Scientist: The target is thioredoxin from Pseudomonadota: MSTLLPLKTLLSHPRLADGPLVVVALCAEWCGTCREFQPLLERIAAAHPDMLTAWADIEDDAEIVGDIDLDSFPTLAIFRHGEALHFGPTLPLEAVLTRLIERISLDGGTTQPIPAEVAALGRWLAG

The starting antibody Fv, numbered sequentially along each chain, is: VH: QVQLVQSGAEVKKPGASVKVSCKAFGYNFLSSPIHWVRQAPGQGLEWVGWIFPLYDVTNYAQKFQGRVTMTRDTSISTAYMELSRLRSDDTAVYYCARPPPNPKKAPIWGQGTMVTVSS VL: DIQMTQSPSSVSASVGDRVTIACRASESIDKYLNWYQQRPGKAPQLLIYAASRLQSGVPSRFSGSGSGTDFTLTINSLQPEDFATYYCQQDYGLTWTFGGGTKLEIK

Co-folded model of the target and the binder:
Amino acid sequence: MSTLLPLKTLLSHPRLADGPLVVVALCAEWCGTCREFQPLLERIAAAHPDMLTAWADIEDDAEIVGDIDLDSFPTLAIFRHGEALHFGPTLPLEAVLTRLIERISLDGGTTQPIPAEVAALGRWLAG
Amino acid sequence: QVQLVQSGAEVKKPGASVKVSCKAFGYNFLSSPIHWVRQAPGQGLEWVGWIFPLYDVTNYAQKFQGRVTMTRDTSISTAYMELSRLRSDDTAVYYCARPPPNPKKAPIWGQGTMVTVSS
Amino acid sequence: DIQMTQSPSSVSASVGDRVTIACRASESIDKYLNWYQQRPGKAPQLLIYAASRLQSGVPSRFSGSGSGTDFTLTINSLQPEDFATYYCQQDYGLTWTFGGGTKLEIK
């Protein structure tokens, strides 16, 4: 059963070496939209057992993600083999999230620049 | 240097439409929703809705469903709110606002656009 | 729709007084409540977010408390610049709702 993982547990996940799509949600405890987003992301994780999905709190996980400058919450960072494929805001709307995941799964890559701090998260994921 | 700059005051007759613009400076326009809030003279704040420019997705307050349309032009980083079938009780200052992007950054409000509906 | 009820609608106070403003949500909004200050002719300014967290640059005489449905803004030792209108606002989920406002007037 695929579940939403704490970010801190990703490096030890047995399937990380298989090269799955890794979806990291960046959120804050005080963010009301993140409350709506978390159960949605749990449902998406359950529907996509071929990817790893993780939750990061910008305060609790600051030693890992604290340098990332965010424009809004929730934000997604998506990786494969430690390379960042997407970084940007999202909405707690199933259609928006599903289309994003499908597009990245089919085409890879992003059209937007990846900040250096997000690329560093990718290197952290690669060990 | 982050700011939202709105179009100027408008005077309209009942039954007309008004379109207010909100131009973003100093941040990635696509990456944050723009909310619209109005305030009638001497009255409180009333949320109208939001648009998320990246996805062109809108969410309107129930009171305004069917009368409001929010759009954007990404090439000039500008959001628009159009309100149709105007009534005298639509007279208000209309604000656009960017919600706070993180705890260290305040929300940004436009300067407001006065819309006056009179016969 | 989440309704926000704010009380009192106005209050008269003197410089140095302590003022408390209440806000009630029609259903639980957890801690996802903000407080705004609005001076005449100006856009609202955020004071407190997530019920109790002070926005950067806001004086420590402002404080917020509460969770669930009942929330309070407290201003200790009023200053002349604090005479304004105050609004609570929920941002739970995808909508905003404002309270009716509390006008703080000089006695």
């Amino acid at each position: 059963m695929s579940t939403l993982l704490p970010l801190k547990t990703l490096l030890s996940h047995p399937r990380l070496a298989d090269g799955p799509l890794v979806v990291v949600a960046l959120c804050a405890e005080w963010c009301g939209t993140c409350r709506e987003f978390q159960p949605l992301l749990e449902r998406i994780a359950a529907a996509h057992p071929d990817m790893l999905t993780a939750w990061a709190d910008i305060e609790d996980d600051a030693e890992i993600v604290g340098d990332i400058d965010l424009d809004s919450f929730p934000t997604l960072a998506i990786f494969r083999h430690g390379e960042a494929l997407h970084f940007g805001p999202t909405l707690p709307l199933e259609a928006v999230l599903t289309r994003l995941i499908e597009r990245i799964s089919l085409d890879g890559g992003t059209t937007q620049p990846i900040p250096a701090e997000v690329a560093a998260l990718g290197r952290w994921l690669a060990g | 240097q982050v700011q939202l700059v709105q179009s100027g005051a408008e005077v309209k007759k009942p039954g007309a439409s008004v379109k207010v613009s909100c131009k973003a400076f100093g941040y990635n326009f696509l990456s944050s929703p723009i909310h619209w809030v109005r305030q009638a003279p001497g009255q409180g704040l009333e949320w109208v809705g939001w648009i998320f420019p990246l996805y062109d997705v809108t969410n309107y307050a129930q009171k305004f469903q069917g009368r409001v349309t929010m759009t954007r032009d990404t090439s000039i980083s500008t959001a628009y709110m159009e309100l149709s079938r105007l009534r005298s009780d639509d007279t208000a200052v209309y604000y656009c606002a960017r919600p706070p992007p993180n705890p260290k950054k305040a929300p940004i409000w436009g300067q407001g656009t006065m819309v006056t509906v009179s016969s | 729709d989440i309704q926000m009820t704010q009380s009192p609608s106005s209050v008269s106070a003197s410089v140095g007084d302590r003022v408390t403003i209440a806000c009630r949500a029609s259903e639980s909004i957890d801690k996802y409540l903000n407080w705004y200050q609005q001076r005449p002719g100006k856009a609202p300014q955020l004071l407190i977010y997530a019920a109790s967290r002070l926005q950067s640059g806001v004086p420590s005489r402002f404080s917020g408390s509460g969770s669930g449905t009942d929330f309070t803004l407290t201003i200790n030792s009023l200053q002349p610049e604090d005479f304004a209108t105050y609004y609570c606002q929920q941002d739970y989920g995808l909508t905003w709702t404002f309270g009716g406002g509390t006008k703080l007037e000089i006695k």

Colleague: All structures and binding effects here are predicted, not measured, and may be mistaken.

Scientist: With target residues left unprefixed, what comes of H:arginine 98 to tyrosine in the heavy chain and L:alanine 50 to tryptophan in the light?

Colleague: Predicted binding is greatly reduced, so the start remains our reference. H:Arg98 in CDR-H3 forms a salt bridge with Asp71, and L:Ala50 lies against Trp30. The mutant cannot be placed reliably; lost charge or crowding could be responsible.

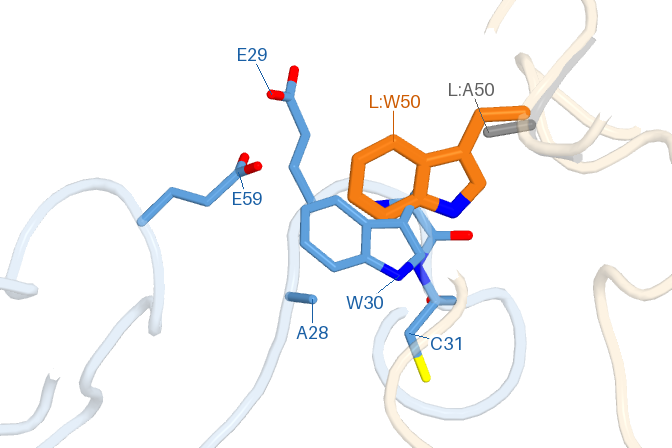
L:alanine 50 to tryptophan, overlaid on the reference pose near Trp30, with the old side chain gray, the new orange and target residues blue. These views use one predicted model apiece and draw its polar contacts as dashes; the text goes by what most predictions agree on, which may be fewer bonds.

Scientist: And H:serine 31 to leucine with H:proline 101 to lysine?

Colleague: That ranks lower. In CDR-H1, leucine trades hydrogen bonds to Asp71 and Ser72 for contact with Pro89 and Gln112. Lysine extends proline's Asp71 contact to Leu70 and Ser72, but H:Arg98 loses its bonds to Asp71. The added packing apparently cannot replace these polar links.

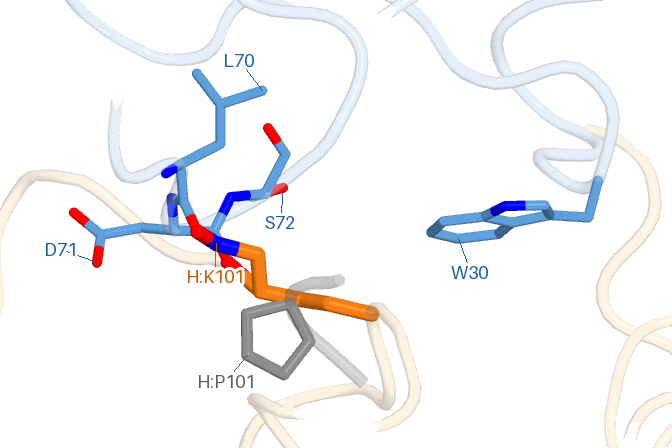
H:proline 101 to lysine, beside Leu70, Asp71 and Ser72.

Scientist: What about H:tyrosine 55 to aspartate, H:lysine 104 to leucine and L:tyrosine 92 to asparagine?

Colleague: By the model, this design is much less likely to bind, and its placement is uncertain. In the reference, H:Tyr55 covers Thr90, Leu91 and Val96, L:Tyr92 meets Arg35, and H:Lys104 has no steady partner. Aspartate probably suits that largely nonpolar patch poorly.

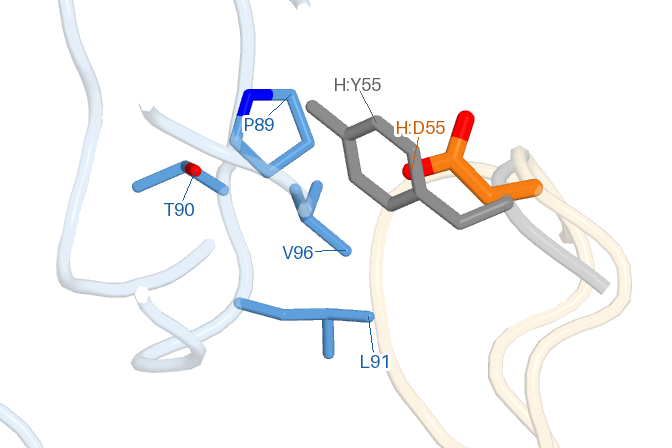
H:tyrosine 55 to aspartate, with Pro89, Thr90, Leu91 and Val96.

Scientist: H:arginine 98 to serine, H:proline 101 to aspartate and L:leucine 94 to phenylalanine?

Colleague: It ranks far lower, without a dependable structure. Removing a positive charge and adding a negative one beside Asp71 may cause repulsion, though L:Leu94's contact with Pro92 could also suffer.

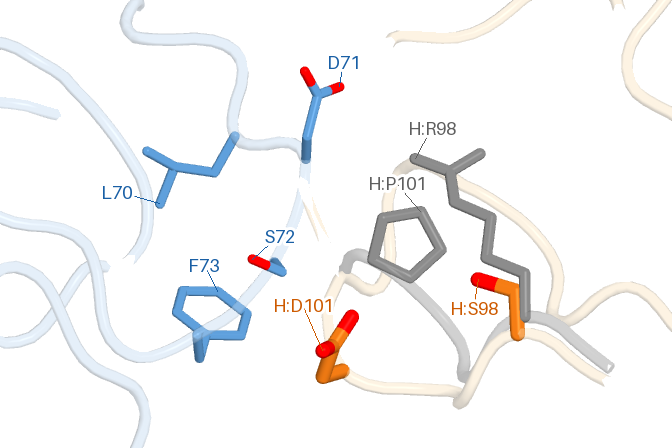
H:arginine 98 to serine and H:proline 101 to aspartate, overlaid on the reference pose near Asp71.

Scientist: How about H:phenylalanine 52 to leucine, H:asparagine 102 to methionine and H:proline 103 to tryptophan?

Colleague: Predicted binding is improved, and this becomes the reference. Where proline reaches only Trp30, tryptophan adds Ile58 and Glu59. H:Leu52 retains the Pro89 and Leu91 contacts, while methionine gives up a hydrogen bond to Leu70's backbone and only grazes the target. The broad indole plausibly outweighs that loss, but no mutation is tested alone.

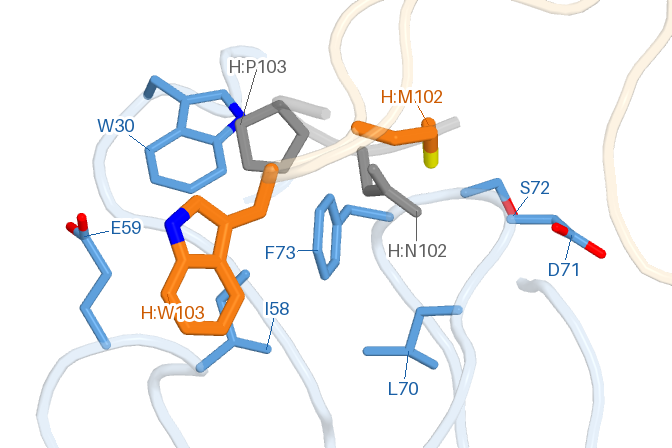
H:asparagine 102 to methionine and H:proline 103 to tryptophan, with Trp30, Ile58, Glu59 and Leu70.

Scientist: And L:aspartate 30 to tyrosine with L:aspartate 91 to asparagine?

Colleague: The pair ranks higher and joins the reference. In CDR-L1, tyrosine rests against Arg35, which the aspartate by now only brushes. L:Asn91, like its predecessor, hardly meets Gly32 and Thr33, so contacts reveal little about its role. Elsewhere, H:Trp103 gains Phe73 and L:Tyr92 gains Glu36, suggesting a closer fit.

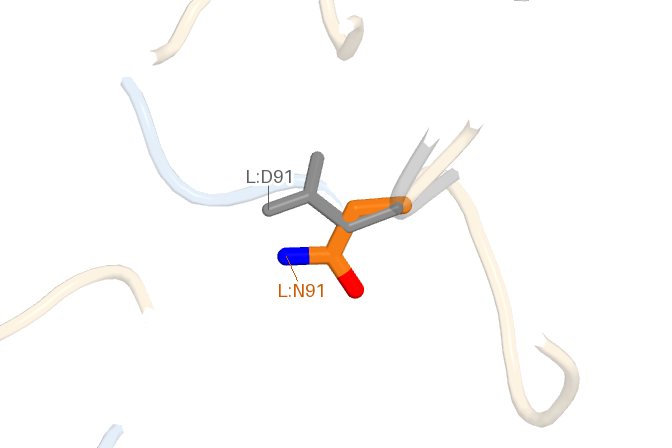
L:aspartate 91 to asparagine, with no target residue near enough to draw.

Scientist: What follows from H:methionine 102 to asparagine and L:tyrosine 32 to alanine?

Colleague: They are computed to be strongly unfavorable. L:Tyr32 hydrogen-bonds to Glu29's backbone and spans Trp30, Cys31, Gly32 and Arg35; alanine merely skims Gly32. Asparagine recovers its Leu70 bond, but H:Trp103 loses Trp30 and Phe73, and L:Lys31 loses its Glu29 salt bridge. The missing ring is a likely cause.

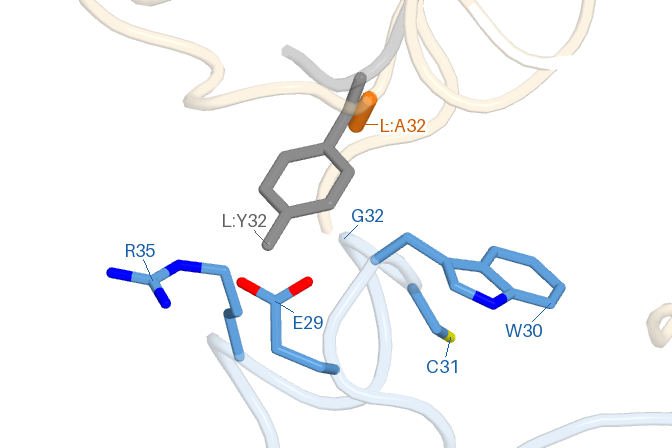
L:tyrosine 32 to alanine, facing Glu29 through Gly32 and Arg35.

Scientist: Suppose H:methionine 102 to asparagine comes with L:tyrosine 32 to serine and L:tyrosine 92 to asparagine?

Colleague: Predicted binding is reduced. Serine bonds to Gly32's backbone and H:Asn102 to Leu70's, but both rings' packing goes, along with the Glu29 salt bridge. Small polar groups seem to compensate only partly.

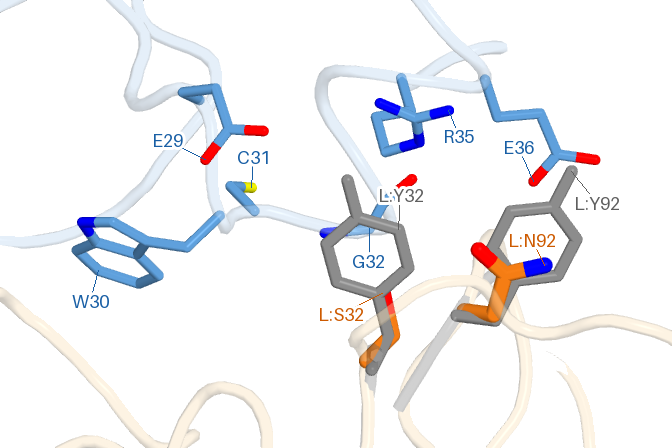
L:tyrosine 32 to serine and L:tyrosine 92 to asparagine, near Gly32, Arg35 and Glu36.

Scientist: H:serine 32 to lysine with L:tyrosine 32 to tryptophan?

Colleague: That ranks far lower, and no reliable complex emerges. Lysine may crowd a spot where serine just reaches Asp71, Ser72 and Pro89. Tryptophan, though aromatic, is bulkier than tyrosine and lacks its hydroxyl.

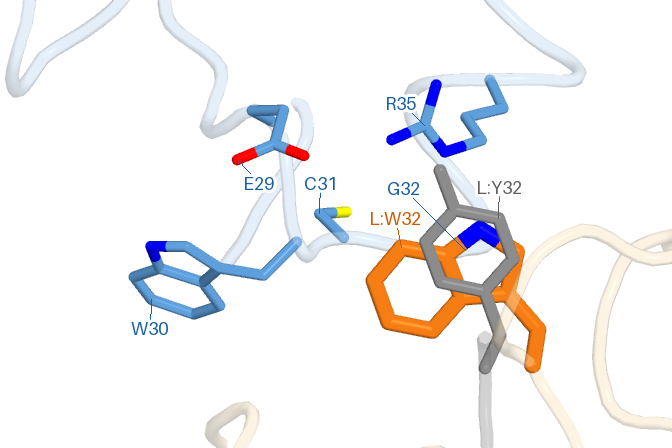
L:tyrosine 32 to tryptophan, beside Glu29, Trp30 and Arg35.

Scientist: What about H:methionine 102 to asparagine, H:lysine 104 to leucine and L:tyrosine 92 to asparagine?

Colleague: The model makes binding much less likely and leaves the new contacts unresolved. Losing L:Tyr92's packing against the helical Arg35 and Glu36 may contribute. H:Lys104 only grazes Gly66, so contacts hardly explain the size of the drop.

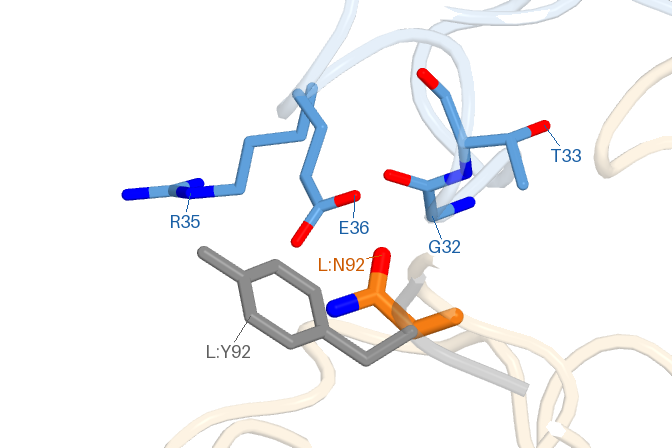
L:tyrosine 92 to asparagine, overlaid on the reference pose near Arg35 and Glu36.

Scientist: And H:serine 31 to glutamate, H:leucine 52 to phenylalanine and L:tyrosine 32 to phenylalanine?

Colleague: Predicted binding is sharply reduced, with no trustworthy arrangement. Glutamate could repel serine's partner Asp71, and L:Phe32 has no hydroxyl to offer Glu29. H:Phe52 fits against Pro89 and Leu91 in the starting design, making it a weaker suspect.

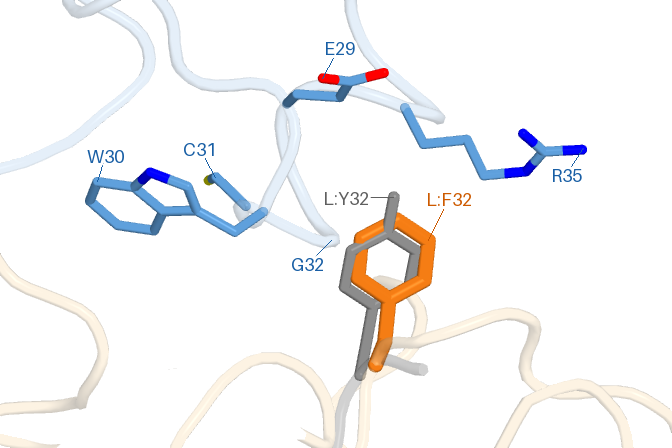
L:tyrosine 32 to phenylalanine, with Glu29, Trp30 and Arg35.

Scientist: How do H:leucine 54 to glutamate, H:methionine 102 to asparagine and H:tryptophan 103 to threonine fare?

Colleague: They rank far lower, and the binding geometry is unclear. Glutamate puts charge where CDR-H2's leucine meets Gly88, Pro89 and Gln112, while threonine is probably too small to cover tryptophan's patch.

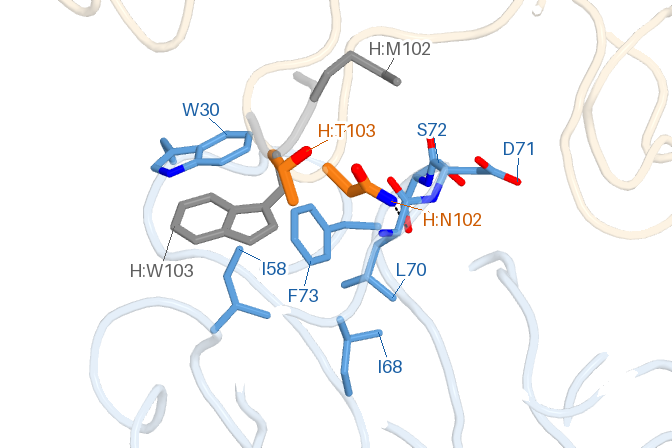
H:tryptophan 103 to threonine and H:methionine 102 to asparagine, near Trp30, Ile58 and Phe73.

Scientist: H:methionine 102 to asparagine with L:glycine 93 to serine?

Colleague: This is computed to be highly unfavorable and yields no settled structure. L:Gly93 in CDR-L3 sits at the edge of Thr33 and Glu36, where a side chain might crowd the helix or distort the loop. Asparagine is accommodated in earlier designs, which points tentatively to serine.

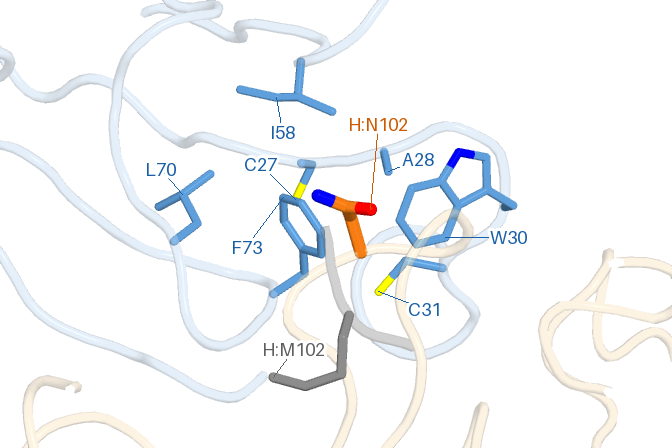
H:methionine 102 to asparagine, overlaid on the reference pose near Trp30, Leu70 and Phe73.

Scientist: And H:serine 31 to asparagine with L:glycine 93 to serine?

Colleague: It too ranks far lower and cannot be placed with confidence. Suspicion of L:Ser93 grows, although the larger asparagine could also disturb H:Ser31's bond to Asp71.

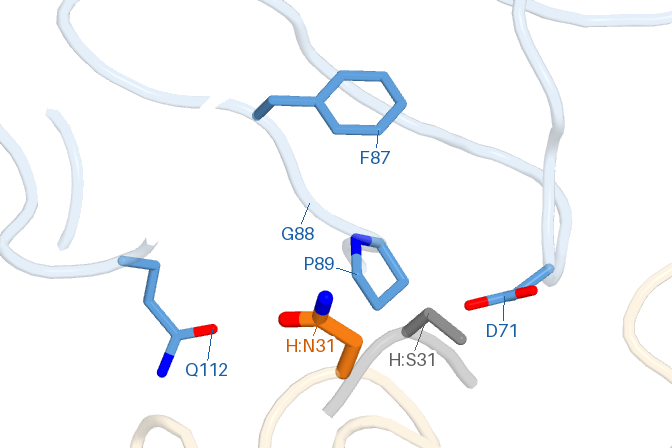
H:serine 31 to asparagine, with Asp71, Pro89 and Gln112.

Scientist: Which design ranks highest overall?

Colleague: The one carrying H:Leu52, H:Met102, H:Trp103, L:Tyr30 and L:Asn91. Its predicted binding is greatly improved over the start, with moderate confidence in the interface. Its sequence is: VH: QVQLVQSGAEVKKPGASVKVSCKAFGYNFLSSPIHWVRQAPGQGLEWVGWILPLYDVTNYAQKFQGRVTMTRDTSISTAYMELSRLRSDDTAVYYCARPPPMWKKAPIWGQGTMVTVSS VL: DIQMTQSPSSVSASVGDRVTIACRASESIYKYLNWYQQRPGKAPQLLIYAASRLQSGVPSRFSGSGSGTDFTLTINSLQPEDFATYYCQQNYGLTWTFGGGTKLEIK

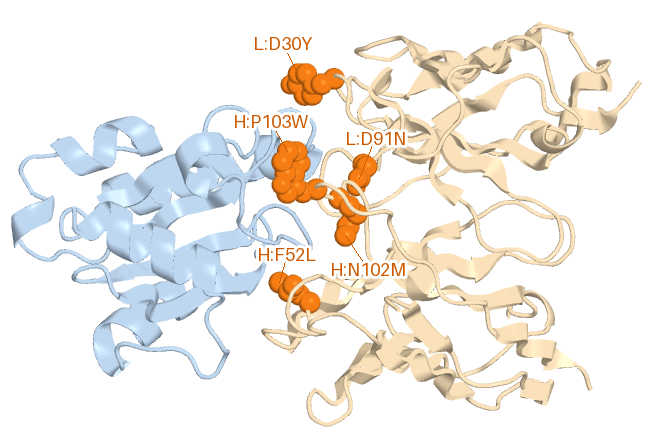
The final complex, with thioredoxin pale blue, the antibody pale orange and mutated side chains as orange spheres.

Scientist: So what does this target want from a binder?

Colleague: The predictions favor aromatic cover around Trp30, from H:Trp103 and L:Tyr32, and along Arg35, from L:Tyr30 and L:Tyr92. The acidic Asp69 and Asp71 suit positive H:Arg98 and H:Lys105, with small, polar H:Ser31 alongside, while Glu29 and Glu59 pair with L:Lys31 and L:Arg53. The patch around Pro89, Leu91 and Val96 suits leucines and aromatics, such as H:Trp50, H:Leu52, H:Leu54 and H:Tyr55.

The predictions discourage acidic side chains near Asp71 or that patch, shrinking the contacting tyrosines or H:Trp103, and replacing L:Tyr32 or L:Gly93. Because every design combines mutations, each single-position preference remains an inference.